# Designing a minibinder against cobalamin adenosyltransferase

The target is cobalamin adenosyltransferase from Pseudomonadota.

Target sequence: MEAATEKSDKLGIKINAAVTDNGGHLLAFLRMPGAFLHSVDIAIDKAYTAISFGFPTSEWDGILPPGSTLQEGIQTRDRLVSFGGGIPIIVDGQCIGGIGVSGGSEEEDAICAQAGIDAIS

Starting binder: MEVIIYFGKLAFALRLKDGFLIIVAPAPEEVEPGRRFAERQSTIETPQEFLKIVARYLKRRFENQ

Folding the sequences together gives this model.
Amino acid sequence: MEAATEKSDKLGIKINAAVTDNGGHLLAFLRMPGAFLHSVDIAIDKAYTAISFGFPTSEWDGILPPGSTLQEGIQTRDRLVSFGGGIPIIVDGQCIGGIGVSGGSEEEDAICAQAGIDAIS
Amino acid sequence: MEVIIYFGKLAFALRLKDGFLIIVAPAPEEVEPGRRFAERQSTIETPQEFLKIVARYLKRRFENQ
């Protein structure tokens, strides 16, 4: 039991994790003690963005040409998060909700979100 | 660690204490101390465990509609 004292608090990595339904309504939320306040809304918005477009938010980097009109325009959209940490929950080809994690690096956030997806694969 | 789980209009607050997570439902001011649906759970010690539990619940709900 004590072995699960995850290193996140030891390394100073403090995250927020959010799960929404396919309509973007918050179903569950976890905030680690000391997680950045701004990361609360970011985690929620990552889940929202993931269900809105149906692909992991990490994939935006591959479709936004640097300096393009698309890159500039999409970044002005309210609640859009175009960096990793949001992953849609897809069962039988249907998006039933989304996971969003914020507070670590993009890679750390995406890995944490993927753990939820892996549990139902 | 604070966890909020919504089920309809009910909210469940989770509190991490010394590596243990206690789910209280409904909100403490609305219920007798000590009775919670999550009393059958030992702990949720990591964000990953939290996400796994919630994702599995959502999948079951989707499959059992």
């Amino acid at each position: 039991m004590e072995a699960a004292t995850e290193k996140s608090d030891k390394l100073g990595i403090k995250i927020n994790a959010a799960v929404t339904d396919n309509g973007g309504h918050l179903l569950a939320f976890l905030r680690m003690p000391g997680a950045f306040l701004h990361s609360v809304d970011i985690a929620i918005d990552k889940a929202y963005t993931a269900i809105s477009f149906g692909f992991p938010t990490s994939e935006w980097d591959g479709i936004l040409p640097p300096g393009s009109t698309l890159q500039e325009g999409i970044q002005t959209r309210d609640r859009l998060v175009s960096f990793g940490g949001g992953i849609p929950i897809i069962v039988d080809g249907q998006c039933i909700g989304g996971i969003g994690v914020s507070g670590g690096s993009e890679e750390e956030d995406a890995i944490c979100a993927q753990a939820g997806i892996d549990a139902i694969s | 660690m604070e966890v909020i789980i919504y089920f309809g209009k009910l909210a469940f607050a989770l509190r991490l204490k010394d590596g243990f997570l206690i789910i209280v439902a409904p909100a403490p001011e609305e219920v007798e101390p000590g009775r919670r649906f999550a009393e059958r759970q030992s702990t949720i010690e990591t964000p990953q465990e939290f996400l796994k539990i919630v994702a599995r619940y959502l999948k079951r709900r989707f499959e059992n509609q």

Every structure and binding outcome here comes from computational prediction, and none has been measured.

## The second helix and its surroundings

True or false: changing binder Val3 to Leu and Ala55 to Phe strengthens binding. False; predicted binding weakens, so the starting design remains the incumbent, the best so far and the base for the next variant. Ala55, in the second helix, lies against target Gly116, while Val3, in the first strand, only grazes target Phe29. A phenyl ring may crowd the close approach of the two helices, but the variant cannot be placed reliably enough to tell.

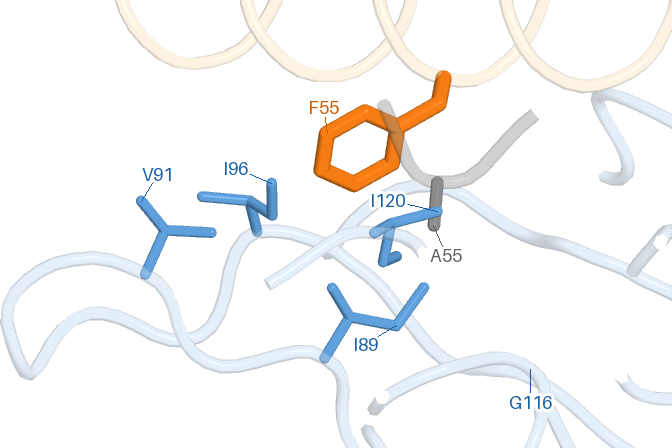
Ala55 to Phe, with the old side chain in gray, the new one in orange, and target residues including Gly116 and Ile120 in blue. The close-ups each come from a single predicted structure, whose polar contacts are dashed; only those that persist from model to model count as bonds in the text.

What verdict would you give binder Thr46 to Arg with Phe50 to Asp? Unfavourable; predicted binding goes down. Loop residue Thr46 has no lasting contact, but Phe50 rests on target Ala17, Ala28, Phe29 and Leu30. The new arrangement is uncertain, although burying a carboxylate on this nonpolar patch would probably be costly.

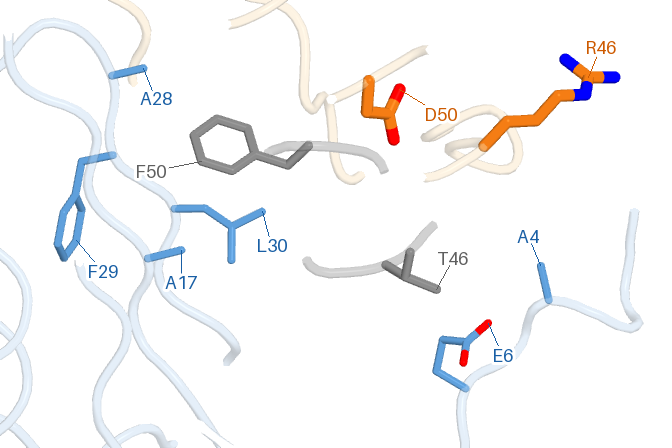
Phe50 to Asp and Thr46 to Arg, overlaid on the earlier pose, with target Ala17, Ala28, Phe29 and Leu30.

Does a binder with Gln48 to Tyr and Lys52 to Met hold the target more tightly than the incumbent? No, it is predicted to bind less tightly. The original residues line a target helix, Gln48 against Cys112 and Ala115, and Lys52 against Ala115 and Ala119. More hydrophobic replacements might seem suitable there, but without a dependable model of the complex the loss goes unexplained.

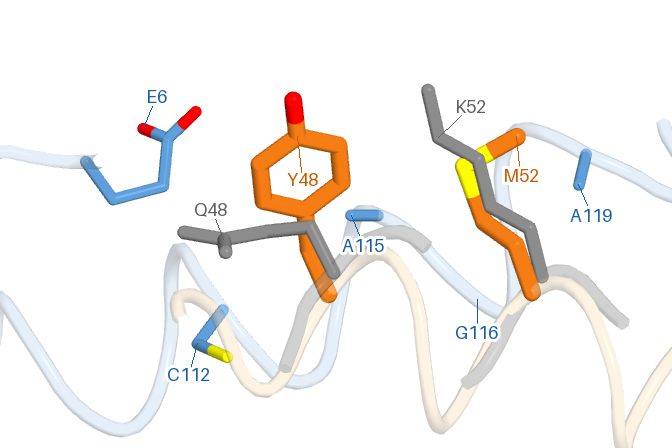
Gln48 to Tyr and Lys52 to Met, overlaid on the earlier pose, with target Cys112, Ala115 and Ala119.

True or false: binder Glu45 to Asp with Leu58 to Gln improves binding. False; computed binding gets weaker. Glu45 is a loop residue without a steady partner, whereas Leu58 touches target Leu27 and Ile96. A polar amide is probably a poor match for those hydrocarbon side chains, though the variant's position on the target is unclear.

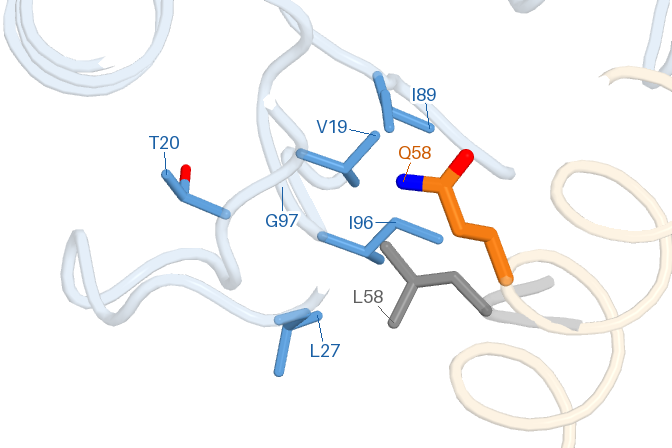
Leu58 to Gln, overlaid on the earlier pose, with target Leu27 and Ile96.

How would you judge binder Lys9 to Arg with Val54 to Met? Very favourably; predicted binding rises sharply, and this becomes the incumbent. Met54 meets target Val19 and Ala28 just as valine does, and Arg9, in the second strand, brushes target His25 where lysine has no steady contact. The larger change is that the binder shifts, bringing its Phe20 and Ile22 into backbone hydrogen bonds with target Arg31 and Phe29. This strand pairing may explain the gain, but neither substitution can be credited alone.

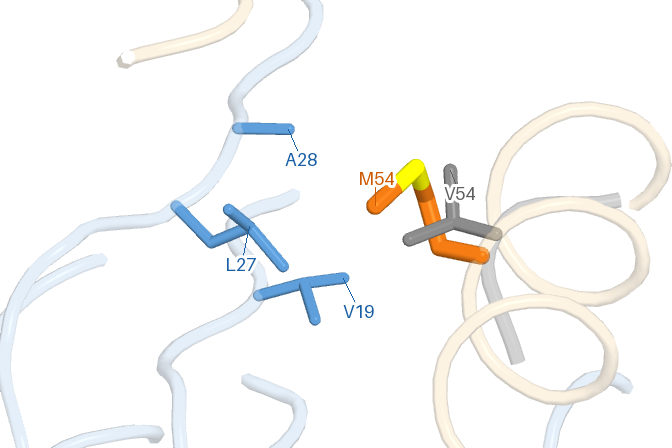
Val54 to Met, with target Val19, Leu27 and Ala28.

Does adding Asp18 to Asn and Phe62 to Tyr make the binder hold more tightly? Yes, modelled binding improves, and both are carried forward. Tyr62 keeps phenylalanine's contacts with target Val91, Gln94 and Ile96, a partly polar site that may suit its hydroxyl. Loop residue 18 loses its charge and now skims only target Pro33. Nearby, binder Phe20 settles onto target Leu30, Met32 and Pro33, while the backbone bonds just gained disappear.

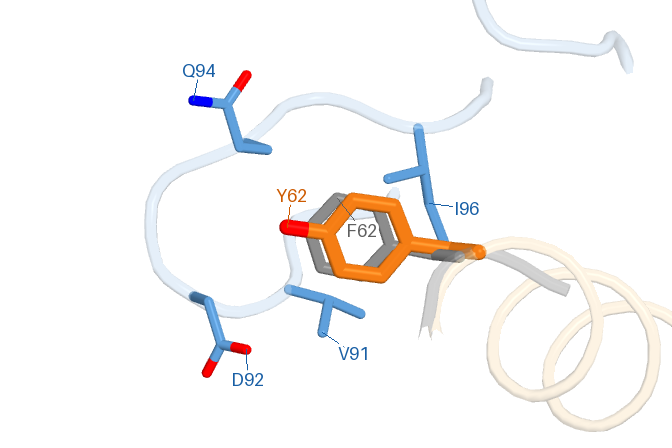
Phe62 to Tyr, with target Val91, Asp92, Gln94 and Ile96.

True or false: binder Tyr62 to Trp strengthens binding. False; the prediction is essentially unchanged, and tyrosine stays. Tryptophan covers the same target residues and also reaches Asp92. The site apparently has room for a larger ring without rewarding it.

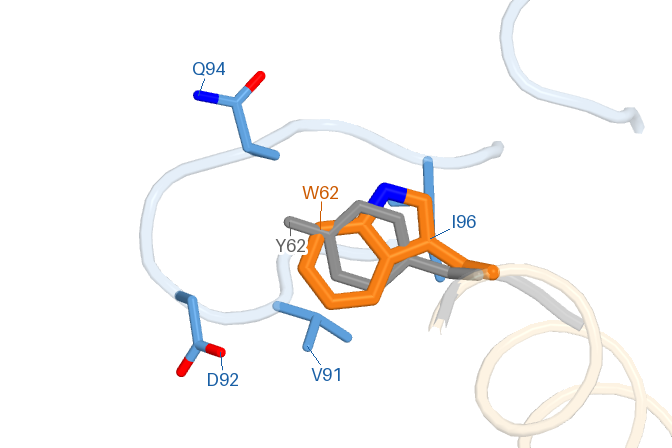
Tyr62 to Trp, with target Val91, Asp92, Gln94 and Ile96.

What is your verdict on binder Ile22 to Val, Met54 to Val and Tyr62 to His together? Strongly unfavourable; predicted binding falls a long way. His62 retains tyrosine's partners, but Val54 no longer reaches target Leu27, and Val22, in the third strand, loses target Leu30. Binder Phe20 also leaves target Leu30 and Met32. Uncovering that hydrophobic patch is a plausible cause, though the substitutions are not separated here.

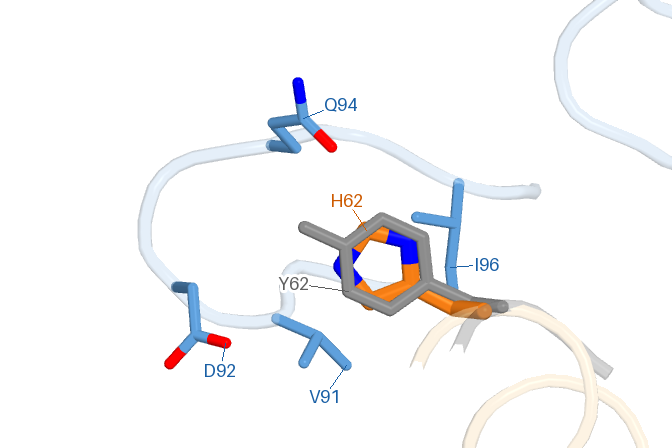
Tyr62 to His, with target Val91, Asp92, Gln94 and Ile96.

Does the binder with Leu51 to Val, Lys52 to Glu and Leu58 to Val bind more tightly than the incumbent? No, about as tightly in the prediction, so it is set aside. Val51 keeps target Ile99 but loses Ala17 and Cys112, and Val58 trades target Leu27 for Ile89 and Ile96. Glu52 still lies on target Ala115 and Ala119 despite the reversed charge. This face seems to tolerate shorter side chains at 51 and 58 when they remain nonpolar.

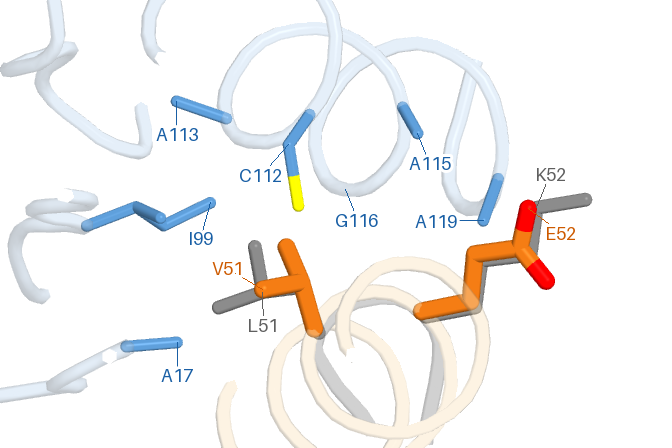
Leu51 to Val and Lys52 to Glu, with target Ala17, Ile99, Cys112, Ala115 and Ala119.

True or false: binder Pro47 to Ile with Met54 to Leu strengthens binding. False; it is predicted to be far weaker. Ile47 adds target Ala17 and Cys112 to proline's partners Ile15, Leu30 and Met32, while Leu54 loses target Leu27. The binder also moves, pulling its Phe20 off target Leu30 and Met32 and its Tyr6 off target Leu26. Extra contact in one place may come at the expense of the overall fit.

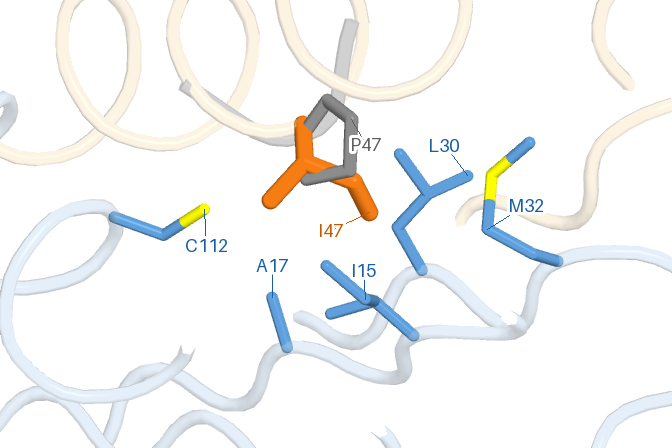
Pro47 to Ile, with target Ile15, Ala17, Leu30, Met32 and Cys112.

How would you rate binder Lys59 to Tyr with Tyr62 to Ile? Unfavourably; computed binding declines. Position 59 keeps target Val91 but gives up Ile120, and Ile62 holds target Ile96 without reaching Val91 or Gln94. This end of the helix may need lysine's flexible reach, a ring's breadth at 62, or both.

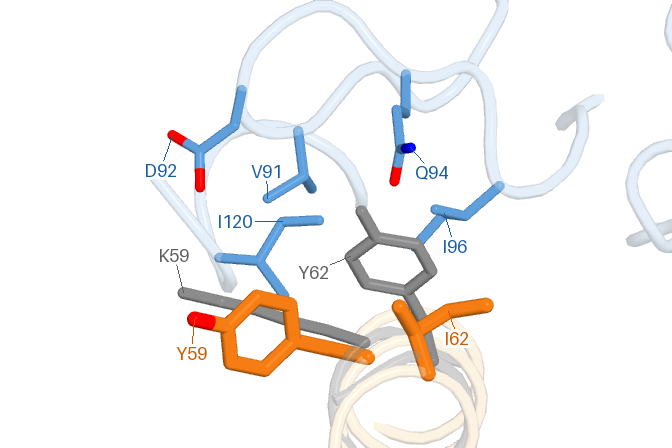
Lys59 to Tyr and Tyr62 to Ile, with target Val91, Gln94, Ile96 and Ile120.

## The third strand

Does a binder carrying Gly19 to Val and Ile22 to Asn bind more tightly? No, far less tightly according to the prediction. Position 19 loses its faint touch on target Arg31 and Pro33, and Asn22 fails to replace isoleucine against target Leu30. Binder Phe20, between them, also comes away from its patch. A polar residue at 22 or a less flexible backbone at 19 could each unsettle this strand.

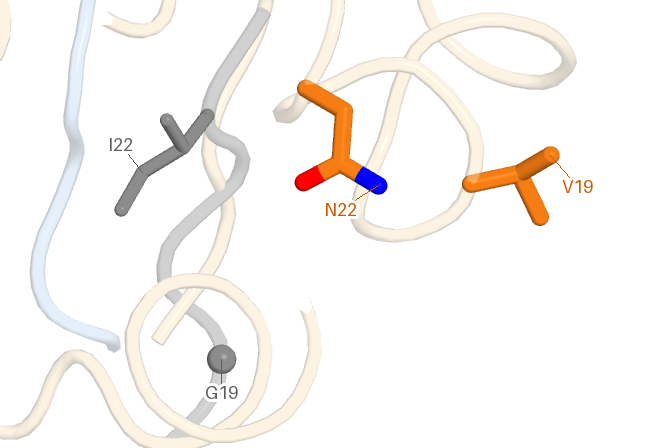
Gly19 to Val and Ile22 to Asn, with the old binder overlaid on the new pose and no target residue near enough to draw.

True or false: binder Phe20 to Arg improves binding. False; predicted binding drops steeply. Phenylalanine covers target Leu30, Met32 and Pro33, whereas arginine finds no stable partner. The binder shifts, and its Leu21 and Ile23 lose their backbone hydrogen bonds to target Arg31 and Phe29. Since this is a lone substitution, it suggests that the nonpolar ring helps hold the paired strands in place.

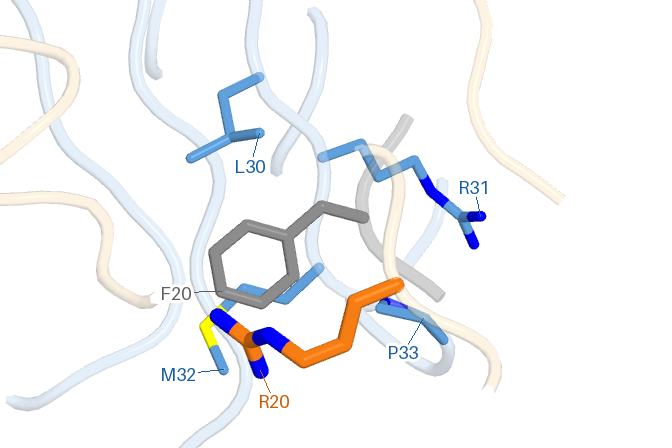
Phe20 to Arg, with target Leu30, Arg31, Met32 and Pro33.

## The centre and edges of the interface

What verdict would you give binder Met54 to Val on its own? Favourable; predicted binding goes up, and valine returns to the incumbent. It keeps target Val19 and Ala28 and lets go of Leu27, while binder Arg56 and Leu58 gain target Ala119 and Ile96, respectively. The smaller side chain may let the helix seat better. This also points to Arg9 as the likelier source of the gain it shared with Met54, and to Val22 or His62 as the trouble in their triple variant.

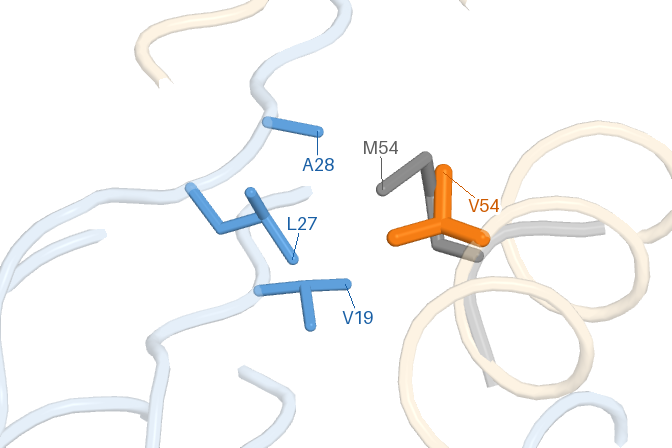
Met54 to Val, with target Val19, Leu27 and Ala28.

Does the binder with Arg9 to Glu and Asn18 to Tyr hold more tightly than the incumbent? No, its modelled binding is much weaker. In the incumbent, Arg9 forms a salt bridge with target Asp21 and leans on His25. Glutamate loses both and would tend to repel the aspartate. Tyr18, like asparagine, merely grazes target Pro33, so the charge reversal is the more likely cause.

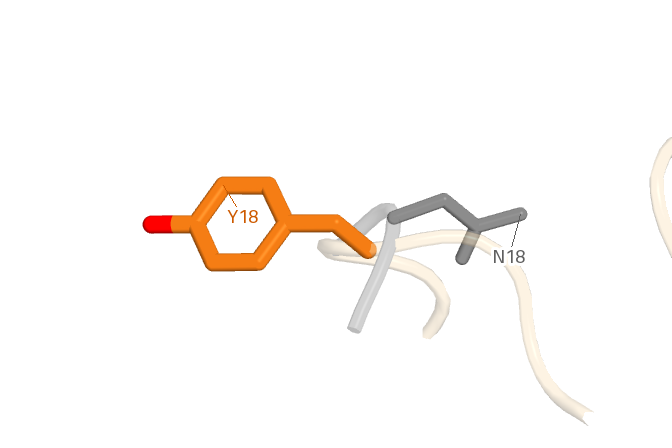
Asn18 to Tyr, with no target residue near enough to draw.

True or false: binder Asn18 to Met with Val24 to Met strengthens binding. False; a large loss is predicted. Both positions go from glancing to fuller contact, Met18 with target Leu30 and Met32, and Met24 with target Leu26 and Leu27. Yet binder Phe20 loses Leu30 and Met32, and binder Tyr6 loses Leu26. The methionines appear to compete for surface that the aromatic rings already cover.

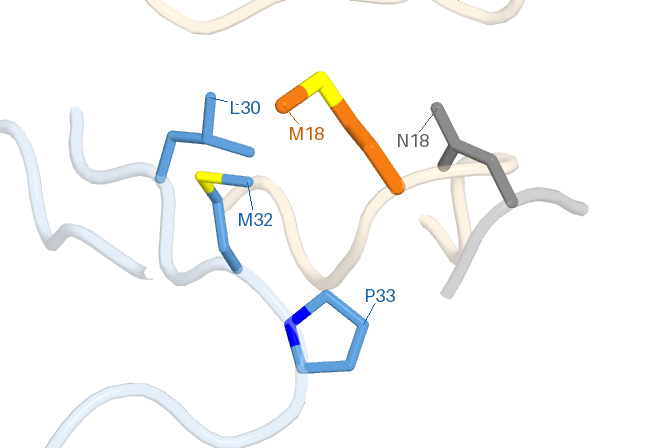
Asn18 to Met, with target Leu30, Met32 and Pro33.

How would you judge binder Phe7 to Arg, Gln48 to Phe and Lys52 to Arg together? Favourably; computed binding improves, and all three join the incumbent. Phe48 keeps target Cys112 and Ala115 and extends to Ser8, while Arg52 retains target Ala119 but not Ala115. Loop position 7, previously without a steady partner, now puts a positive charge near target Arg79, which would not normally help. The broader packing of Phe48 is a tempting explanation, but the earlier loss with Tyr48 and Met52, in a different background, shows that a ring here is no guarantee.

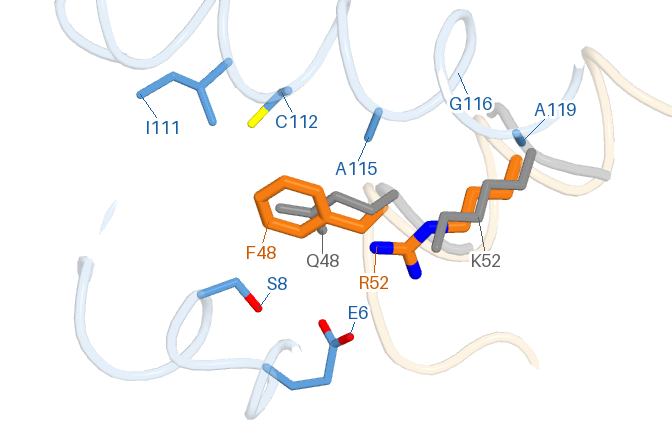
Gln48 to Phe and Lys52 to Arg, with target Ser8, Cys112, Ala115 and Ala119.

Does adding Ala25 to Phe and Lys59 to Arg tighten the binder's hold? No, it is predicted to loosen greatly. Arg59 preserves lysine's contacts, including a hydrogen bond to the backbone of target Ile120. Phe25, in a loop, keeps its backbone bond to target Leu27 and adds packing against Leu26 and Leu27. However, binder Tyr6 leaves Leu26, and binder Arg9 loses target Asp21 and His25, suggesting that the new ring displaces useful neighbours.

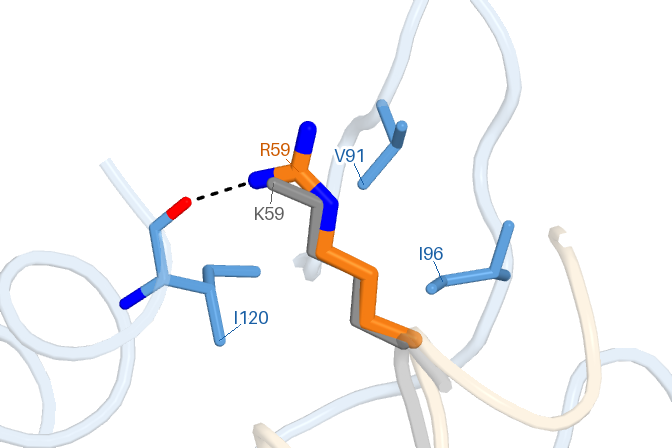
Lys59 to Arg, with target Val91, Ile96 and Ile120.

True or false: binder Leu21 to Glu strengthens binding. False; predicted binding weakens, and leucine stays. Glu21 keeps the third strand's backbone bond to target Arg31 and adds a salt bridge to it, but binder Ile23 loses its packing against target Phe29. The ion pair may not repay that loss and the cost of stripping water from the charges.

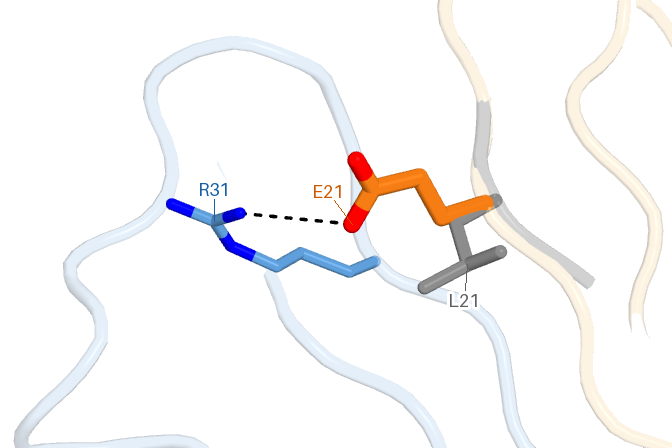
Leu21 to Glu, with target Arg31.

## The interface as a whole

The best design by predicted binding ranks far above the start and differs from it by Phe7 to Arg, Lys9 to Arg, Asp18 to Asn, Gln48 to Phe, Lys52 to Arg and Phe62 to Tyr.

Its sequence: MEVIIYRGRLAFALRLKNGFLIIVAPAPEEVEPGRRFAERQSTIETPFEFLRIVARYLKRRYENQ

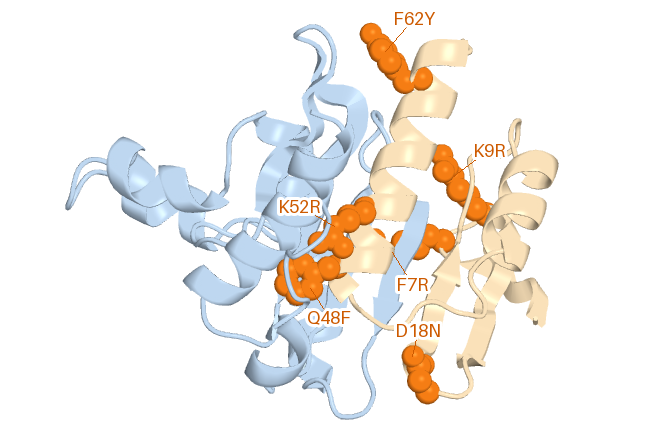
The final complex, with the target in pale blue, the binder in pale orange and the side chains that differ from the start as orange spheres.

The predictions favour a binder that lays a largely nonpolar helix face across the target's strands and the adjoining helix. Binder Phe50 covers the patch around target Ala17 and Leu30, compact Val54 suits target Val19 and Ala28, and small Ala55 faces target Gly116. Positions 51 and 58 accept leucine or valine. At the ends of this face, the preferred design has Pro47 and Phe48 on one side and Lys59 and Tyr62 on the other, with tryptophan serving about equally at 62. Many of these preferences are inferred from combined substitutions.

Beside the helix, they favour backbone pairing of binder residues 21, 23 and 25 with target Arg31, Phe29 and Leu27. Hydrophobic Phe20 and Ile22 appear to support this by covering target Leu30 and its neighbours, with the clearest evidence for Phe20, while binder Arg9 supplies a positive partner for target Asp21.

The predictions argue against charged or polar side chains at binder positions 20, 22, 50 and 58, acidic ones at 9 and 21, and added bulk at 18, 24, 25, 47 and 55. Above all, a new contact is unlikely to help if it dislodges Phe20 or Arg9.